A binder to this site on the DUF2513 domain-containing protein from Nitrososphaerota faced a mixed chemical problem. Leucine, isoleucine and methionine lay on a helical surface beside a lysine and a glutamate, so covering the greasy side chains also meant accommodating charges of both signs.

Target: MVLPLKNIIYEKINNAKHTTDKDLLKILIKEKIDVSQKDINKVLLHLEIMNLISVRWDGKDKKRIEISNKEHEKSNAMW

Starting antibody Fv: VH: QVQLVQSGAEVKKPGASVKVSCKAFGYTFTRRVIHWVRQAPGQGLEWVGWIFPKRNAANYAQKFQGRVTMTRDTSISTAYMELSRLRSDDTAVYYCARLNPRGNAIDIWGQGTMVTVSS VL: DIQMTQSPSSVSASVGDRVTIACRASESIGINLNWYQQRPGKAPQLLIYAASTLHSGVPSRFSGSGSGTDFTLTINSLQPEDFATYYCQQLTFDTSTFGGGTKLEIK

All structures and effects on binding described here were computational predictions, not measurements. Binder residues carry H: or L: for the heavy or light chain, target residues have no prefix, and numbering is sequential along each chain.

At the start, H:V33 rested on I49 and H:F52 covered L45, E48 and I49. H:K54 and H:R55 formed salt bridges with E48, while H:R55 also lay against L45 and hydrogen-bonded to the V55 backbone. The H:P101 backbone bonded to N51, L:F93 met H46, and L:D94 paired with K42.

Trial 1, H:V33T/H:R102D, ranked worse than the start. In CDR-H1, threonine kept little of valine's contact with I49. In CDR-H3, arginine had grazed M50, S75 and N76, whereas aspartate grazed only M50. H:A57 gained contact with L45, but the H:P101 bond to N51 disappeared. Poorer cover of I49 was a plausible cost.

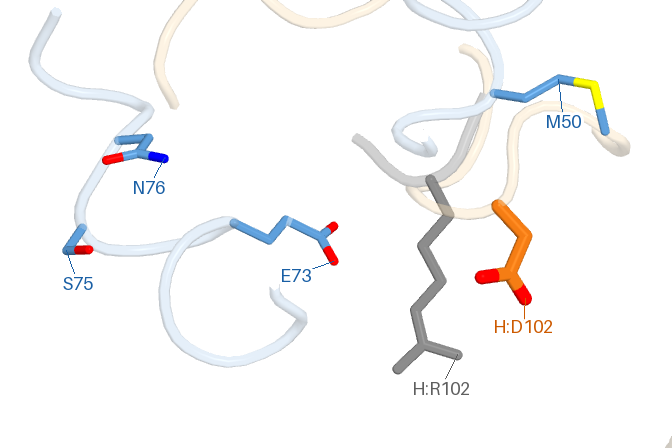
H:R102D near M50, E73, S75 and N76, with the old side chain gray, the new one orange and target residues blue. In every panel, a dashed line is a polar contact in that particular model; only those that persist from model to model count as bonds in the text.

Trial 2, H:F52Y/H:R102Y, improved predicted binding and became the current lead. The CDR-H2 tyrosine preserved the ring's packing against L45, E48 and I49 and added a hydrogen bond to E48. H:Y102 settled against E73, replacing arginine's glancing contacts. Either substitution could have supplied the gain.

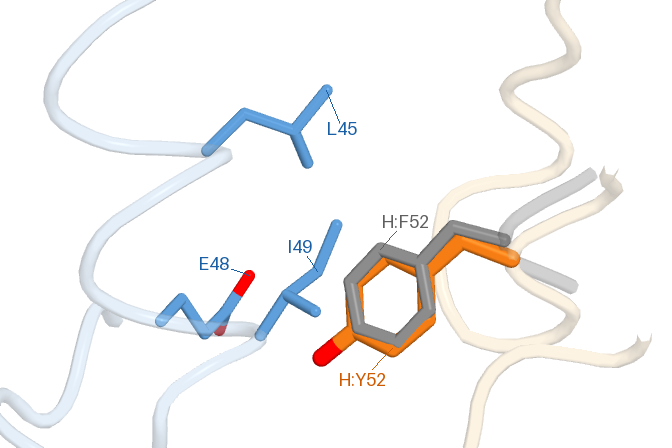
H:F52Y beside L45, E48 and I49.

Trial 3, H:P101V/L:I31Y, left predicted binding essentially unchanged, and the current lead stayed. The bond from H:101 to N51 used the backbone and survived with valine, while tyrosine in CDR-L1 lay against N76 as isoleucine had.

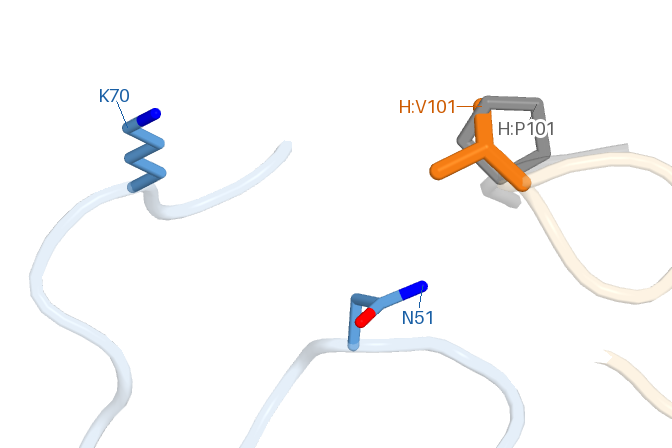
H:P101V with N51 and K70.

Trial 4, H:R31D/H:A105D/L:T92E, ranked higher and was carried forward. None of the original residues had held a steady contact, and among the replacements only H:D31 brushed the target, at N51. Elsewhere, H:W50 gained packing on I49, H:P101 exchanged its hydrogen bond for packing on M50 and N51, and H:K54 lost its salt bridge. The added negative charge may have suited this lysine-rich target, but direct contacts at the substituted positions explained little.

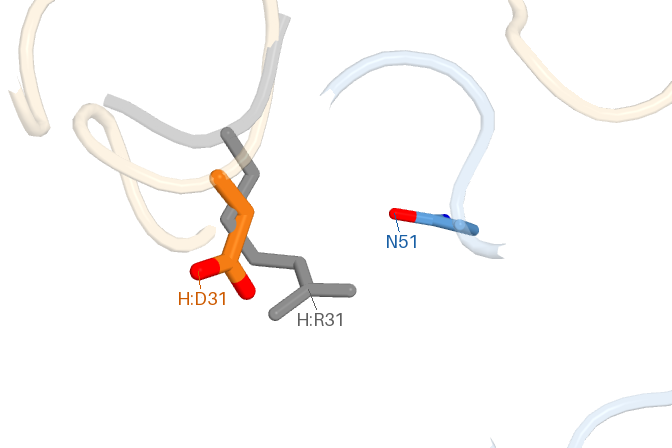
H:R31D near N51.

Trial 5, H:Y52M/H:N104Q, was strongly disfavored by the calculation. Tyrosine had covered L45, E48 and I49, and asparagine had touched M50. The variant could not be placed reliably, so its contacts were unknown. Flexible methionine may have been a poor stand-in for a flat ring.

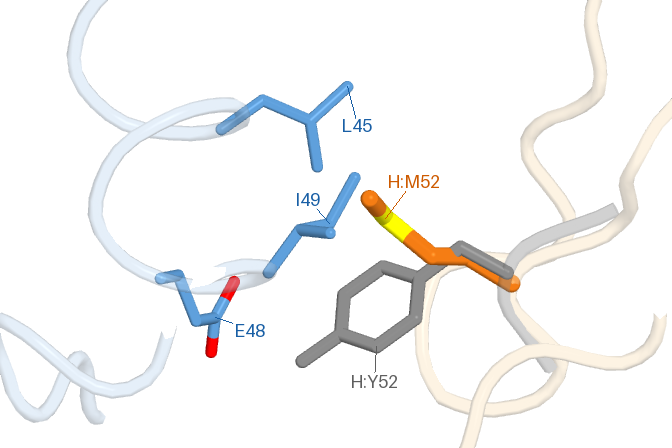
H:Y52M laid onto the earlier design's pose, with L45, E48 and I49.

Trial 6, H:L99F/L:D94E, ranked better and became the current lead. In CDR-H3, leucine had scarcely reached I49 and M50, whereas phenylalanine packed against both. In CDR-L3, glutamate maintained the salt bridge to K42. Fuller cover of the hydrophobic pair seemed the likelier explanation, though the substitutions were not separated here.

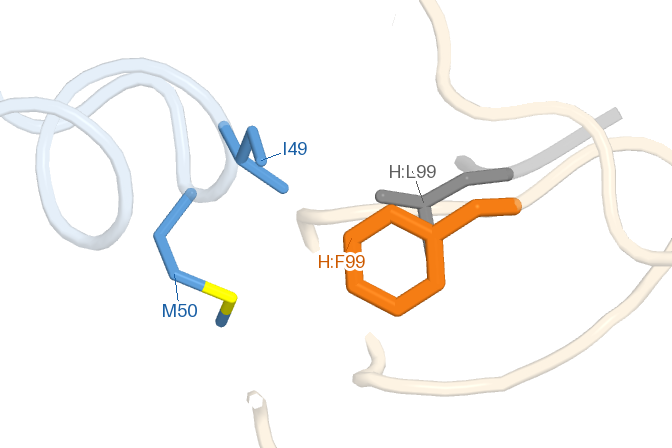
H:L99F beside I49 and M50.

Trial 7, H:Y52R/H:R55G/L:E94Y, sharply reduced predicted binding. It removed the ring over L45 and I49, the arginine that engaged E48 and V55, and the acid paired with K42. No dependable pose emerged, and the damage could not be apportioned.

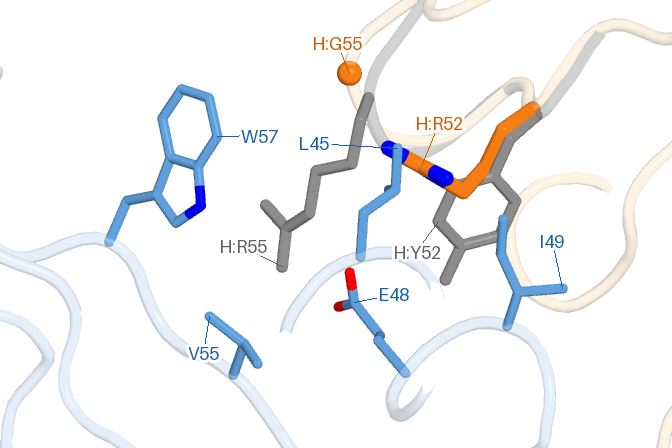
H:Y52R/H:R55G superimposed on the earlier design's pose, with L45, E48, I49, V55 and W57.

Trial 8, H:R55H/H:F99V, ranked far lower. The binder's placement was uncertain, but chemistry suggested two losses: histidine lacks the reach and steady charge that arginine had offered E48, and valine has much less surface than phenylalanine to lay over I49 and M50.

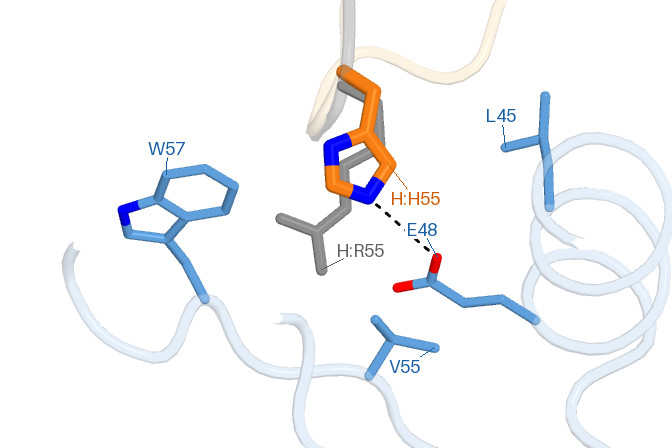
H:R55H with L45, E48, V55 and W57.

In trial 9, H:V33A/H:F99Y/H:P101E, predicted binding was reduced. Alanine hardly reached I49, and H:Y99 kept I49 but lost M50. Glutamate retained proline's contacts with M50 and N51. H:Y102 let go of N51 and L:F93 traded K42 for K6, while H:W50 gained H46 and L:N32 gained A77. Thinner packing over I49 and M50 may have outweighed those additions.

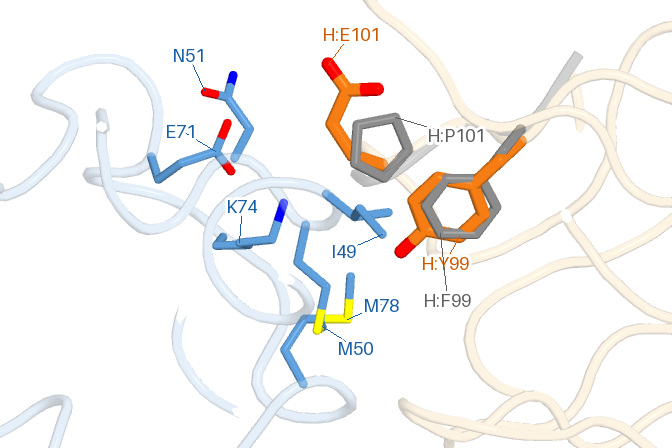
H:P101E/H:F99Y with I49, M50, N51 and nearby target residues.

Trial 10, H:D31H/H:R55K/H:N104F, ranked far worse. H:D31 had held no steady contact in the current lead, and H:N104 had rested on M78. Lysine preserved the charge at H:55 but perhaps could not engage E48 and the V55 backbone together, as a branched guanidinium can. With three substitutions and no trustworthy pose, that remained an inference.

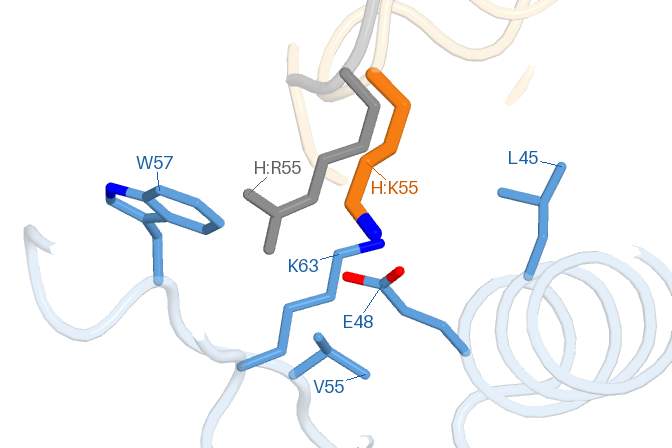
H:R55K with L45, E48, V55, W57 and K63.

Trial 11, L:N32T/L:F93Y, ranked about level with the current lead and was not kept. Threonine replaced a hydrogen bond to the M78 backbone with packing on that residue. L:Y93 held H46 but exchanged K42 and L45 for I49, and the L:E94 salt bridge was lost. The light chain apparently tolerated more than one arrangement.

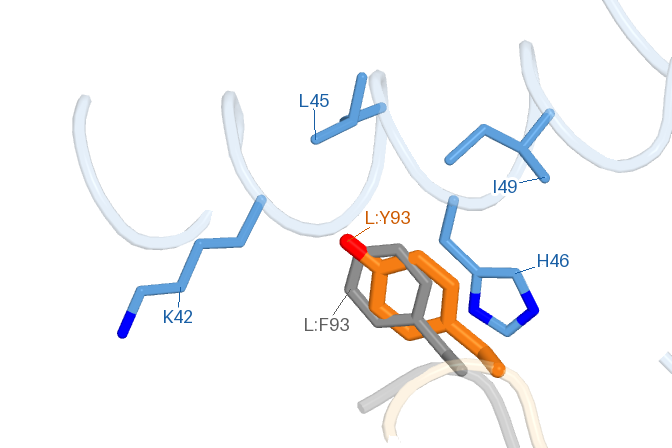
L:F93Y among K42, L45, H46 and I49.

Trial 12, H:Y102R/H:I106L/L:E92S, made no appreciable difference to predicted binding, so the current lead stood. By this stage H:Y102 hydrogen-bonded to N51 and lay against N51 and H72, whereas arginine only skimmed K74. The other two positions had no steady contact before or after, and L:I31 gained N76. The tyrosine's contacts seemed dispensable.

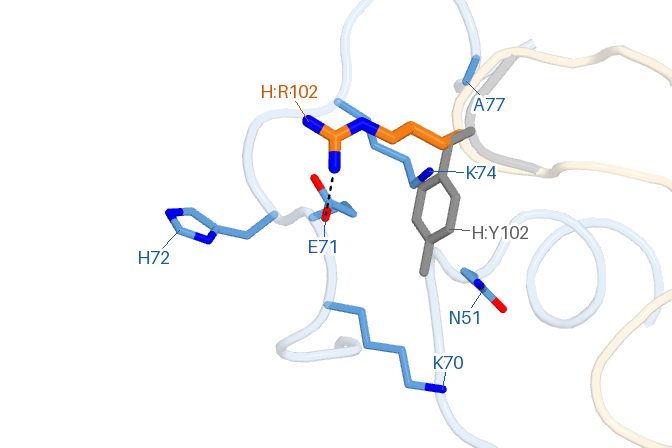
H:Y102R with N51, H72, K74 and neighboring target residues.

The calculation heavily disfavored trial 13, H:R55N/H:P101I/H:G103L. Short, neutral asparagine could not reproduce the salt bridge to E48. Replacing the proline on M50 and N51 and the glycine that grazed M78 might also have reshaped CDR-H3, but there was no reliable pose to check.

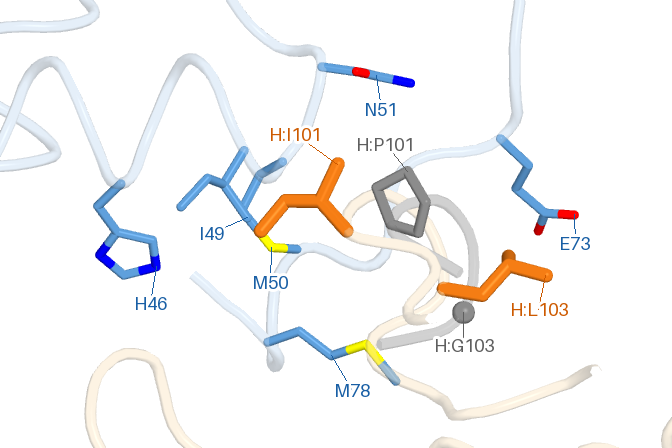
H:P101I/H:G103L laid onto the earlier design's pose, with target residues including M50, N51 and M78.

Trial 14, H:R55Y/H:P101V, greatly reduced predicted binding. Tyrosine packed on L45 and E48 and hydrogen-bonded to E48, but lacked arginine's salt bridge and bond to V55. H:K54 took over both interactions, while H:Y102 lost N51. Valine kept proline's contacts and had been tolerated in trial 3, which pointed to the missing arginine as the likelier cause.

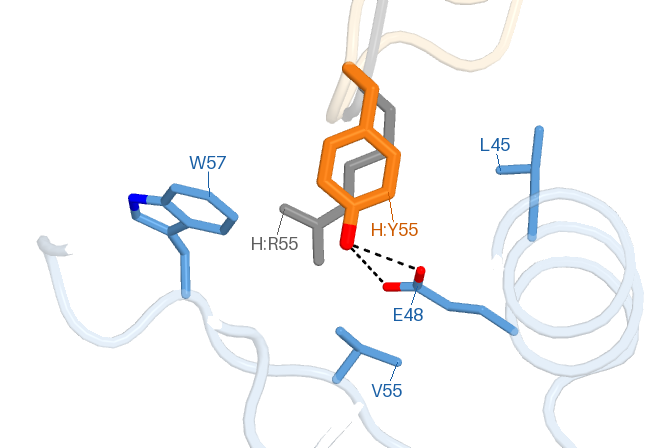
H:R55Y beside L45, E48, V55 and W57.

With trial 15, H:Y102Q/H:N104I, the ranking hardly moved and the current lead was retained. Glutamine gave up N51 and H72 for faint contact with E71 and E73. Isoleucine rested on M78 as asparagine had, suggesting that this contact did not need an amide.

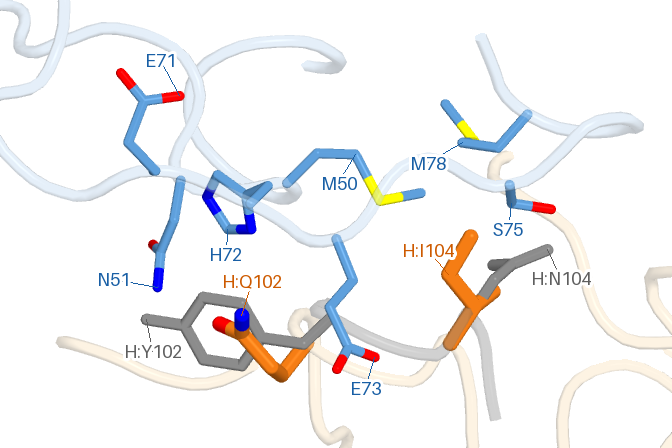
H:Y102Q/H:N104I with target residues including N51, E71, H72, E73 and M78.

Trial 16, H:V33I/H:Y102L, ranked lower. Isoleucine still met I49, and leucine left N51 and H72 for E73. Losing the tyrosine's contacts had been tolerated before, so the cause was unclear. Extra bulk at H:33 or a purely nonpolar side chain beside a charged loop could have been responsible.

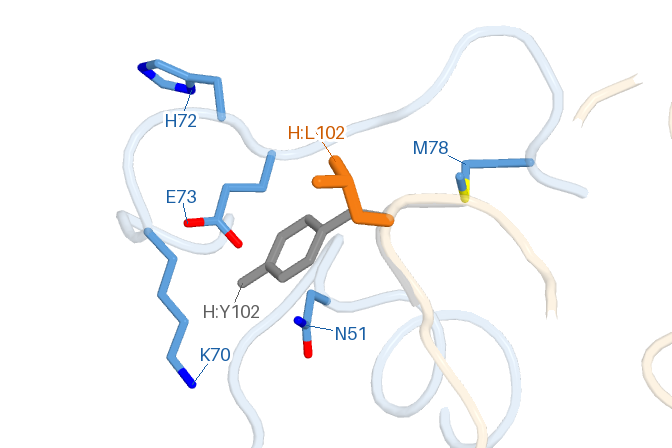
H:Y102L with N51, K70, H72, E73 and M78.

Trial 17, H:Y102R/L:E94D, left predicted binding about the same and was not adopted. Arginine lost N51 but packed on E73, bonded to the H72 backbone and used its own backbone to bond with N76. H:P101 gained a backbone bond to S75, H:N104 reached A77, and L:D94 kept the K42 salt bridge. The new hydrogen bonds brought no net advantage.

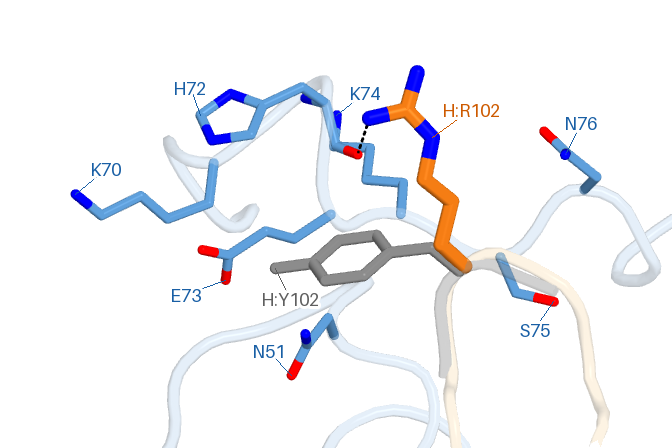
H:Y102R with target residues including N51, H72, E73, S75 and N76.

The best design overall was that of trial 6, carrying H:R31D/H:F52Y/H:L99F/H:R102Y/H:A105D and L:T92E/L:D94E. It ranked far better than the start, although its interface was predicted with only moderate confidence.

Final design: VH: QVQLVQSGAEVKKPGASVKVSCKAFGYTFTDRVIHWVRQAPGQGLEWVGWIYPKRNAANYAQKFQGRVTMTRDTSISTAYMELSRLRSDDTAVYYCARFNPYGNDIDIWGQGTMVTVSS VL: DIQMTQSPSSVSASVGDRVTIACRASESIGINLNWYQQRPGKAPQLLIYAASTLHSGVPSRFSGSGSGTDFTLTINSLQPEDFATYYCQQLEFETSTFGGGTKLEIK

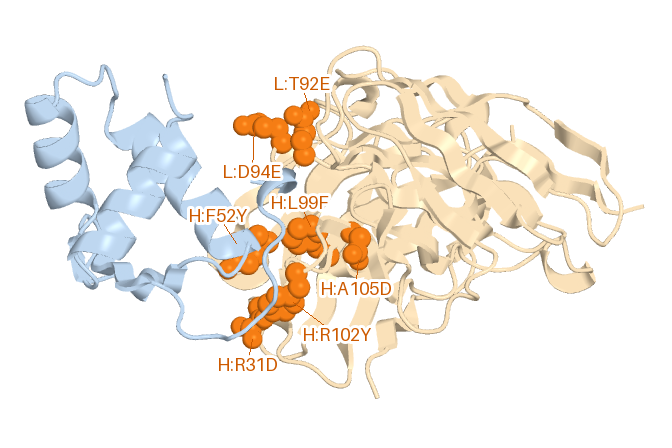
The whole final complex, with the target pale blue, the binder pale orange and side chains that differ from the start as orange spheres.

The predictions favored a binder that covered L45, I49 and M50 with aromatic rings, here H:W50, H:Y52 and H:F99, supported by H:V33 and H:P101. They also favored arginine at H:55, where one side chain could meet L45, E48 and the V55 backbone. Every variant lacking that arginine or the ring at H:52 ranked far worse, and every replacement of H:V33 ranked worse, though always alongside other substitutions. An aromatic at L:93 on H46 and either acid at L:94 opposite K42 suited the light-chain side, and added negative charge outside the main contacts was favored as a group. H:102 was more permissive, accepting tyrosine, arginine or glutamine. The changes to avoid, by these calculations, were replacing H:R55, even with lysine, removing the rings at H:52 or H:99, and altering the size or polarity of H:V33.